# Antibody mutations at a helical site on a peptidase M48 domain protein

A tryptophan marks the site, sitting on a helix beside a mixture of acidic, polar and small hydrophobic side chains. The target is a peptidase M48 domain-containing protein from Candidatus Methanodesulfokores washburnensis, possibly one domain of it, and the binder is an antibody Fv. All structures and changes in binding described here come from computation, not experiment.

Target sequence: MIRPGKVFLSILQEEFTEELLKGLAHEFHHAGALYWLNRNQKLKALKSSDEHARMLAEIFTYFVTEGLANWYFSLSRLKLLPDVENRMERIKRLEEEMPQLIKTTEQLLEWICEHHEPIEDIRALFNSLSMDTSGYGIPAGHFLSGRMVGIMDNSNVSREEIIELVKHPFNFFDLYNKVAPENIKLNAALLEKIRSKIEEWTE

Starting design: VH: QVQLVQSGAEVKKPGASVKVSCKASGYNFLPYYIHWVRQAPGQGLEWMGWILPYLNSTNFAQIFQGRVTLTRDTSISTAYMDLNRLKSDDTAVYYCARLDPKEDGGGYIGMSVWGAGTTVTVSS VL: DIQMTQSPSSLSASVGDRVTITCQASQDISNYLNWYQQQPGKAPKLLIYDATSLHTGVPSRFSGSGSGTDFTFTISSLQPEDIGTYYCQQRYSLITFGGGTKLEIK

Backbone model:
Amino acid sequence: MIRPGKVFLSILQEEFTEELLKGLAHEFHHAGALYWLNRNQKLKALKSSDEHARMLAEIFTYFVTEGLANWYFSLSRLKLLPDVENRMERIKRLEEEMPQLIKTTEQLLEWICEHHEPIEDIRALFNSLSMDTSGYGIPAGHFLSGRMVGIMDNSNVSREEIIELVKHPFNFFDLYNKVAPENIKLNAALLEKIRSKIEEWTE
Amino acid sequence: QVQLVQSGAEVKKPGASVKVSCKASGYNFLPYYIHWVRQAPGQGLEWMGWILPYLNSTNFAQIFQGRVTLTRDTSISTAYMDLNRLKSDDTAVYYCARLDPKEDGGGYIGMSVWGAGTTVTVSS
Amino acid sequence: DIQMTQSPSSLSASVGDRVTITCQASQDISNYLNWYQQQPGKAPKLLIYDATSLHTGVPSRFSGSGSGTDFTFTISSLQPEDIGTYYCQQRYSLITFGGGTKLEIK
């Protein structure tokens, strides 16, 4: 996760454009979302618990912050990023991989909550979503989380409910599942186990 | 212990193909990138590409595009590198290596675990 | 692709000498630069990651510095076992190795 102040300073050397201003708005959104998330008591409790609980907190923080930012301030289509044609091809491939990205998310959550896999393996899998391996500045998790928010926003879920995820981050996947197409829903039994595990860690 | 065990030496004729295996042991194969790097006799290291076993995701150096295929069999924790239309200048030692993430989060260290290498000789 | 220019291509030094190897990237790669050692007949070994960080188990006589486009690798006091070829490697966009520096002991 990039801290807003660092990115802000590096952007100032570029020419001012509408695309640059949208990039700045995207980074300022991160700061605003983190303000609410850093004050969330359950997230604080998870972060002060064991390493798996901290990882769970990081994952929910990631999906909320990047999901909102990448849907409402979609940098993937801006000229600020290099090579528009390759970025659009990357996005097309990620659309096709959406069911696999859902399975990866489920596997990550299962390793944390059910199997208690070593933290290094969990970190490695999460890095495959959260880090750019393409060279085009589009981590698969940025696409996935943004697409999930987009599915919610294009449905009967209100924008207020979506934005309130910064205050209620653990509702992210449940809210998504209410409106997601069947082939890209997360496993409902898994989401219930996650809620139980959060209760256990935060008591 | 974390290990990558590669298949044995291969001798091939120009125009043939070769498939080198890289069996992982001592760790969870799925979430770690496997890189392929080759080294011609007396030459430097040349990156070929990577595969992420869990997603079956790959990427390649541009000079190998169209000639290299990276695959894996998750049931036996094994990655494969196929190079086709072999030429004499494909004679090299072929390494697999695991990319290690940082323990404290948010990034990668580097290729910390390497196989011993597989010598592929292409001659008429 | 990002090109990595490594200098010198070879050098010869005595035990106890300070050895310096440089690496220049064709574009700004921040600190995404690693150093590897390859001894004859062996696979490469990671020494330094993120330009300056010593990998676990690597002796403190090895160090790295730099950011952006210009990077330096230093052996403060050369030992006999340091013979081999040293490679820089960028990981900012895909992977590119430098051409290598062959280090010999006089």

Numbering is sequential along each chain. Antibody residues are labelled heavy-chain or light-chain, and each round mutates the running best.

## Heavy-chain Y32R

Heavy-chain Tyr32, in CDR-H1, hydrogen bonds to target Asp121 and the backbone of Glu120, while resting against Asp121 and Ala124. The Y32R variant's predicted grip on the target is far looser than before.

No reliable bound arrangement emerges. Arginine might seem suited to acidic neighbours, but its flexible, charged side chain probably cannot replace a flat ring with a well-placed hydroxyl.

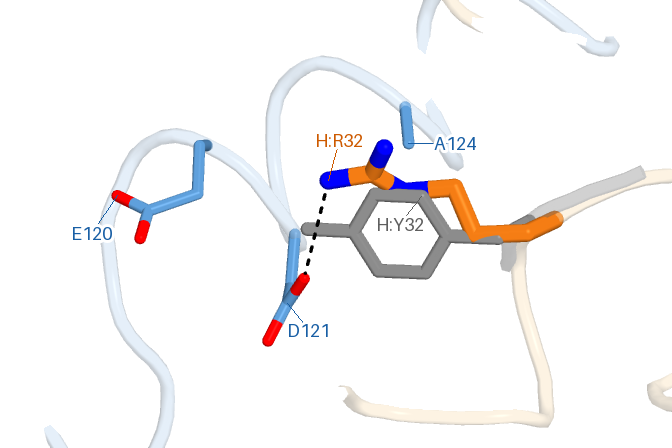
Heavy-chain Y32R near target Glu120, Asp121 and Ala124, with the old side chain in gray, the new one in orange and target residues in blue. In every panel, a dashed line is a polar contact in that particular model; the text counts only contacts that most of the models share.

## Heavy-chain Y32F / light-chain L94Y

Y32F removes the hydroxyl from the tyrosine that bonds to target Glu120 and Asp121, while L94Y replaces a CDR-L3 leucine with no consistent target contact. The paired change is predicted to hurt badly.

The variant cannot be placed on the target with confidence. Phenylalanine keeps the ring, so lost hydrogen bonding is a plausible cause, although the larger light-chain residue could also be responsible.

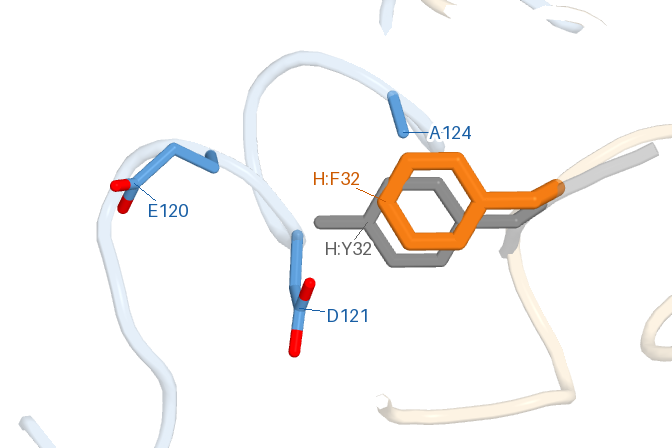
Heavy-chain Y32F beside target Glu120, Asp121 and Ala124.

## Heavy-chain N28Y/G106Y

Heavy-chain Asn28, in CDR-H1, grazes target Trp111, Glu117 and Asp121, and heavy-chain Gly106, in CDR-H3, lies just within reach of target Arg123 and Asn127. With N28Y/G106Y, the binder is expected to hold the target much less firmly.

The complex is too uncertain to assign new contacts. Either ring may crowd the edge of the interface, or CDR-H3 may need the flexibility of glycine.

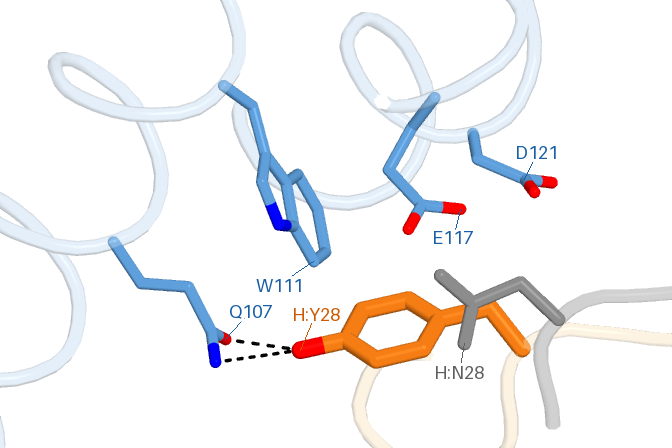
Heavy-chain N28Y with target Gln107, Trp111, Glu117 and Asp121.

## Heavy-chain E103P

Heavy-chain Glu103 lies in CDR-H3 and makes no lasting contact with the target. E103P yields a binder that is predicted to grip more firmly than the running best, and it is carried forward.

The proline makes no lasting contact either, so contacts do not explain the gain. It may restrain the loop in a useful shape, or the benefit may come from removing a negative charge near a partly acidic site.

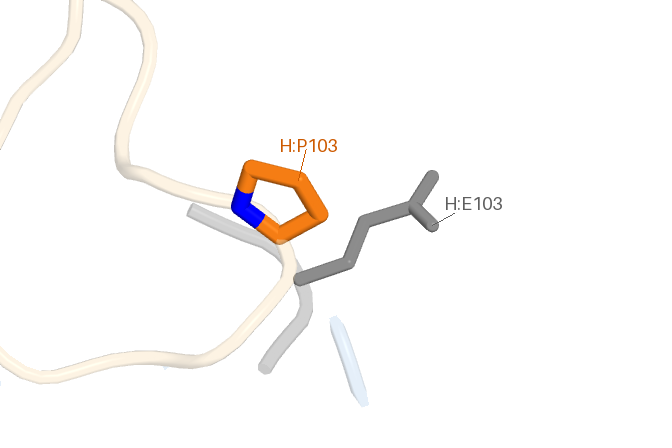
Heavy-chain E103P, with no target residue close enough to be drawn.

## Heavy-chain Y32N / light-chain Y92F

Y32N puts a short amide in place of the tyrosine that meets target Glu120, Asp121 and Ala124. Y92F alters a CDR-L3 residue that does not regularly touch the target. In the model, this form of the binder grips far less tightly.

No dependable binding mode is found. Asparagine can form hydrogen bonds but lacks tyrosine's reach and packing surface, which probably matters here, though the light-chain effect is not separated.

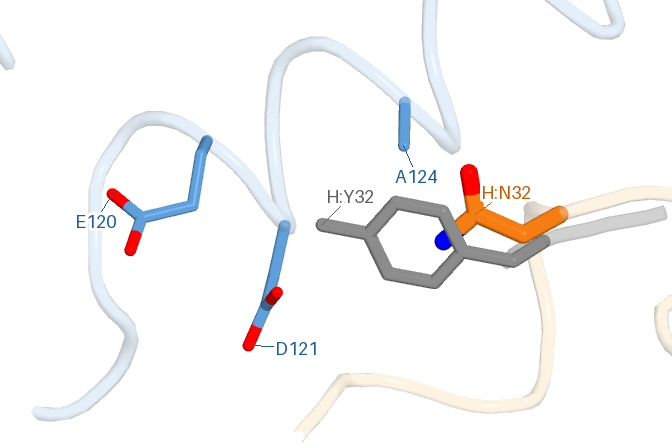
Heavy-chain Y32N, laid onto the earlier design's pose, with target Glu120, Asp121 and Ala124.

## Heavy-chain Y108T

Heavy-chain Tyr108, in CDR-H3, lies against target Asn127 and Met131, where a helix gives way to a loop. For Y108T, the prediction is much looser binding than the running best.

The model settles on no clear complex. Threonine retains a hydroxyl but is far smaller, suggesting that this position needs a broad side chain to cover the target surface.

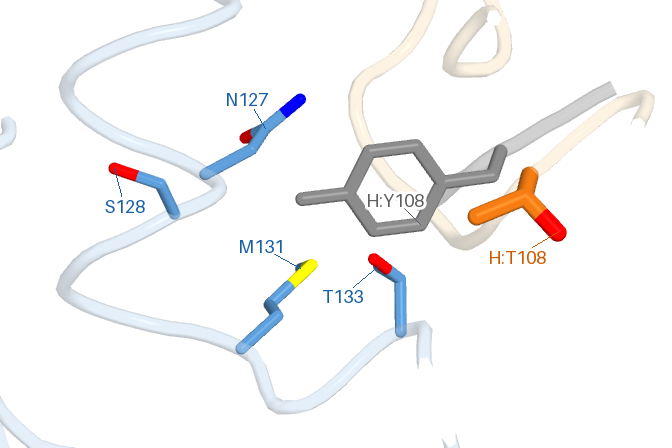
Heavy-chain Y108T with target Asn127, Ser128, Met131 and Thr133.

## Heavy-chain L52T

Heavy-chain Leu52, in CDR-H2, only brushes target Ser128 in the running best. The L52T variant's computed grip is looser than before.

Threonine instead makes glancing contact with target Asp132 and Ser134. Such light contacts explain little, but leucine may fill the space among the neighbouring heavy-chain aromatic residues better than a smaller, polar side chain.

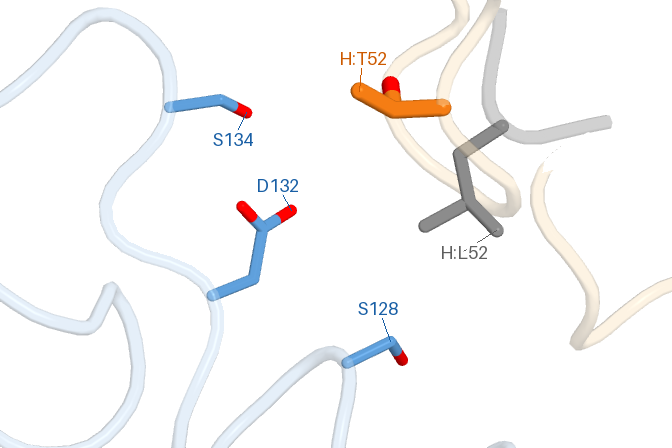
Heavy-chain L52T near target Ser128, Asp132 and Ser134.

## Heavy-chain P31K

Heavy-chain Pro31, in CDR-H1, nestles against target Trp111, Asp121, Ala124 and Leu125. The P31K change seems, by prediction, to hurt severely.

No trustworthy placement results. Proline's compact, nonpolar ring probably suits this largely hydrophobic patch while fixing the loop's shape. Lysine offers neither property, and the nearby aspartate apparently does not compensate.

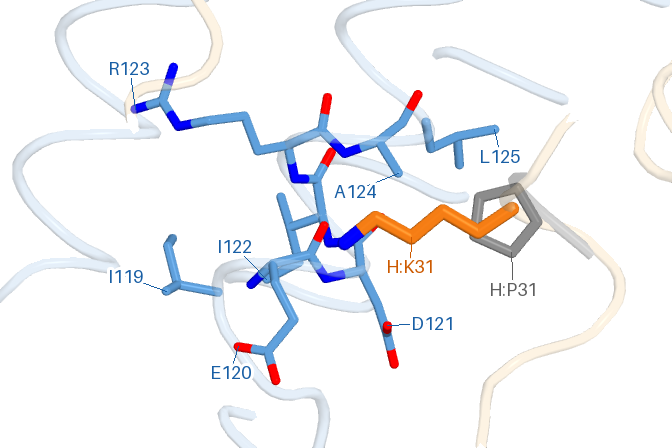
Heavy-chain P31K, laid onto the earlier design's pose, with target Ile119 through Leu125.

## Heavy-chain G107D/Y108R

The backbone of heavy-chain Gly107 hydrogen bonds to target Asn127, and heavy-chain Tyr108 rests on Asn127 and Met131. With G107D/Y108R, the modelled binder holds the target less firmly.

The antibody adopts a different pose, in which heavy-chain Arg108 forms a salt bridge with target Asp132 and heavy-chain Asp107 has no stable contact. The new charge pair apparently fails to repay the loss of the backbone bond and aromatic packing.

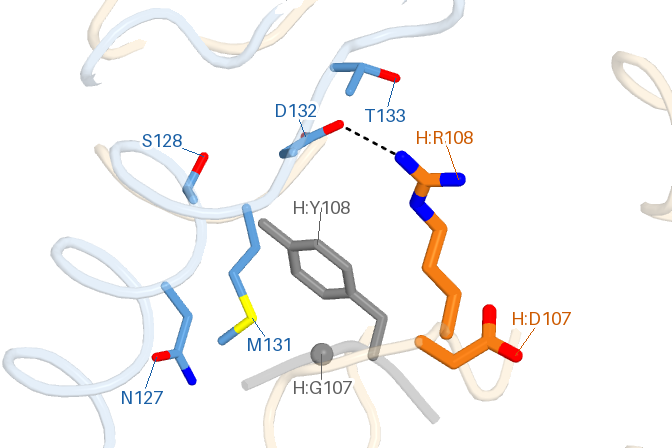
Heavy-chain Y108R and G107D with target Asn127, Ser128, Met131, Asp132 and Thr133.

## Heavy-chain Y32P/G107N

These mutations replace heavy-chain Tyr32, which bonds to target Glu120 and Asp121, and heavy-chain Gly107, whose backbone bonds to target Asn127. Y32P/G107N yields a binder with a far weaker predicted grip than the running best.

Its position on the target is unresolved. Proline cannot supply tyrosine's side-chain hydrogen bonds, and asparagine may disturb a backbone shape that glycine adopts easily. Either could account for the loss.

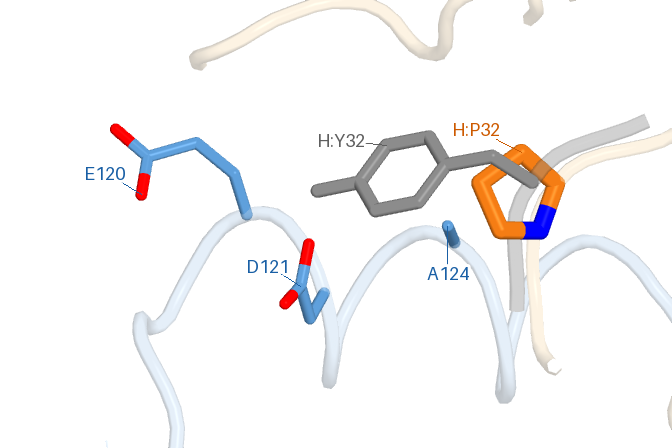
Heavy-chain Y32P beside target Glu120, Asp121 and Ala124.

## Heavy-chain P101L/G105W

In CDR-H3, heavy-chain Pro101 sits against target Ala124, while heavy-chain Gly105 just reaches target Arg123. The P101L/G105W form is predicted to grip about as tightly as the running best, and it is not carried forward.

Heavy-chain Leu101 meets target Arg123, Ala124 and Asn127. Heavy-chain Trp105 covers target Glu120 and Arg123, and its backbone bonds to Asn127. Elsewhere, heavy-chain Leu52 and Leu99 gain packing on target Ser128 and Thr133, respectively, and heavy-chain Tyr108 bonds to the Ser128 backbone. The added contacts bring no clear predicted benefit, perhaps because losing proline's rigidity offsets them.

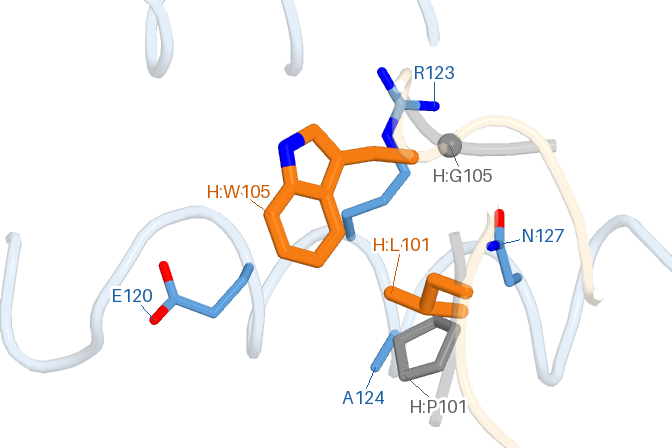
Heavy-chain P101L and G105W with target Glu120, Arg123, Ala124 and Asn127.

## Heavy-chain S57T/G105Q

Heavy-chain Ser57, in CDR-H2, has no persistent target contact, and heavy-chain Gly105 lightly touches target Arg123. S57T/G105Q is computed to bind more tightly, and it becomes the running best.

Heavy-chain Thr57 skims target Glu97. The backbone of heavy-chain Gln105 now hydrogen bonds to target Arg123, against which heavy-chain Pro101 also settles. Better seating of CDR-H3 is a likely explanation, but neither mutation is tested alone.

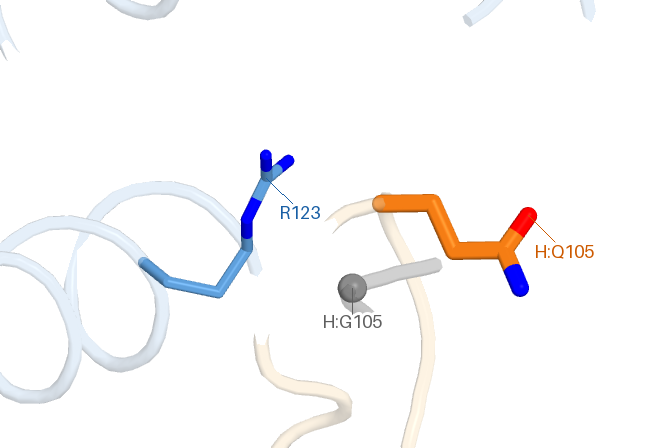
Heavy-chain G105Q beside target Arg123.

## Heavy-chain Q105Y/G107Q

Heavy-chain Gln105 and Gly107 use their backbones to bond to target Arg123 and Asn127, respectively. The Q105Y/G107Q variant's expected grip is far looser than before.

Both bonds disappear. Heavy-chain Tyr105 lies against target Tyr62, Phe126 and Ser130, while heavy-chain Gln107 only grazes target Asn127 and Met131. Heavy-chain Leu52 gains packing on target Ser128, but heavy-chain Pro101 loses its packing on Arg123. The loop appears to be displaced. Since tryptophan at position 105 was tolerated alongside P101L, bulk there is an incomplete explanation, and losing the glycine may matter more.

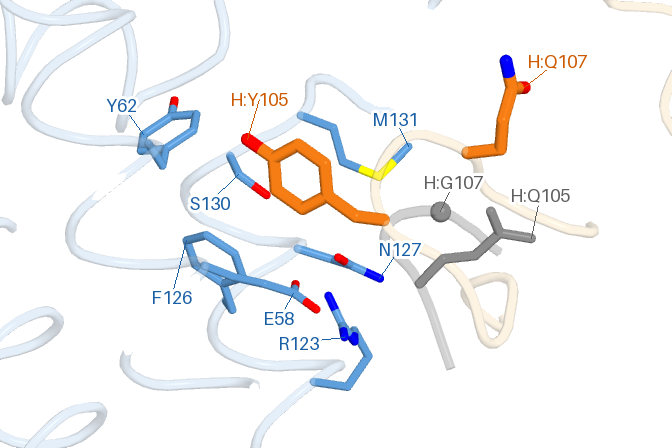
Heavy-chain Q105Y and G107Q with target Glu58, Tyr62, Arg123, Phe126, Asn127, Ser130 and Met131.

## Heavy-chain Y108W / light-chain R91L

Heavy-chain Tyr108 contacts target Asn127 and Met131, whereas light-chain Arg91, in CDR-L3, has no steady partner on the target. The combined change is predicted to help, and both mutations are kept.

Heavy-chain Trp108 packs against target Asn127 but no longer against Met131, and light-chain Leu91 still makes no steady contact. Heavy-chain Asn59 gains a hydrogen bond to the backbone of target Thr133. The larger ring, the leucine or both may adjust how the antibody's loops sit together.

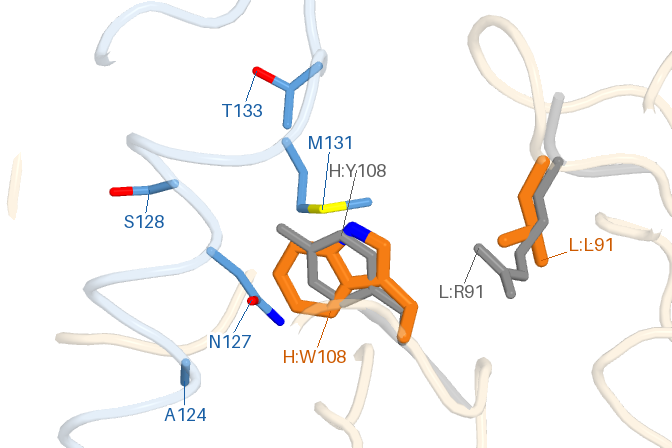
Heavy-chain Y108W and light-chain R91L with target Ala124, Asn127, Ser128, Met131 and Thr133.

## Heavy-chain Y32N/D104N

Heavy-chain Tyr32 now bonds to both the side chain and backbone of target Asp121, while packing against Asp121 and Ala124. Heavy-chain Asp104, in CDR-H3, makes only slight contact with target Arg123. With Y32N/D104N, the binder is predicted to hold the target far less firmly, so the running best stands.

Heavy-chain Asn32 keeps a hydrogen bond to Asp121 but loses the backbone bond and the packing. Heavy-chain Asn104 still brushes Arg123, and heavy-chain Leu55 gains contact with target Gln100. Losing the tyrosine is the likelier cause, although removing a negative charge near Arg123 may contribute.

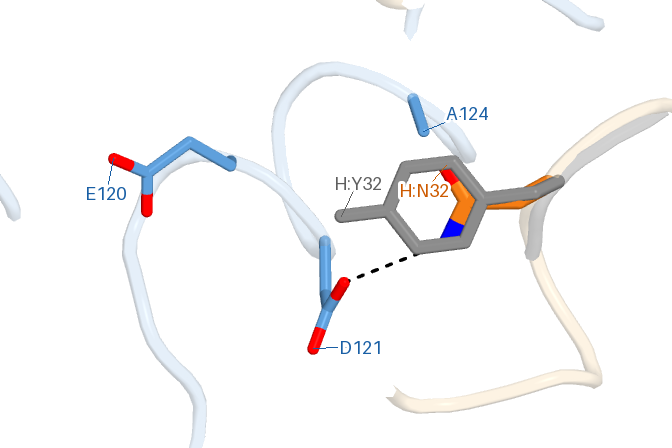
Heavy-chain Y32N beside target Glu120, Asp121 and Ala124.

## The best design

The best design carries heavy-chain S57T/E103P/G105Q/Y108W and light-chain R91L. Its predicted binding is far stronger than that of the starting design, and its interface is modelled with confidence.

Final design: VH: QVQLVQSGAEVKKPGASVKVSCKASGYNFLPYYIHWVRQAPGQGLEWMGWILPYLNTTNFAQIFQGRVTLTRDTSISTAYMDLNRLKSDDTAVYYCARLDPKPDQGGWIGMSVWGAGTTVTVSS VL: DIQMTQSPSSLSASVGDRVTITCQASQDISNYLNWYQQQPGKAPKLLIYDATSLHTGVPSRFSGSGSGTDFTFTISSLQPEDIGTYYCQQLYSLITFGGGTKLEIK

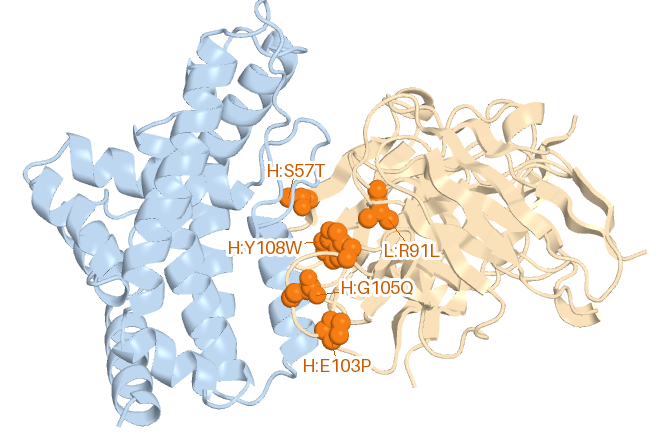
The whole final complex, with the target in pale blue, the binder in pale orange and the side chains that differ from the start as orange spheres.

## What the predictions favor at this site

The predictions favor a compact, nonpolar proline at heavy-chain position 31, against target Trp111, Ala124 and Leu125. At position 32 they favor tyrosine, which combines packing with hydrogen bonds to target Asp121. Every variant that replaces either residue is predicted to bind far more weakly.

In heavy-chain CDR-H3, they favor backbone hydrogen bonds from Gln105 and Gly107 to target Arg123 and Asn127, a large aromatic side chain at 108, and proline at 103, away from the target. Leucine is preferred to threonine at heavy-chain position 52.

Other contacts complete the modelled interface, though their importance is not isolated. Heavy-chain Tyr54 covers target Thr104, Gln107 and Leu125, and heavy-chain Asn28 bonds to target Glu117. Heavy-chain Tyr33, Trp50 and Asn59, with light-chain Ser93 and Leu94, engage the target loop from Thr133 to Gly135.

The predictions argue against trading close-fitting rings for charged side chains, shrinking heavy-chain position 108, or replacing heavy-chain Gly107, although that glycine is only ever changed alongside another residue. Extra contacts alone do not ensure tighter predicted binding.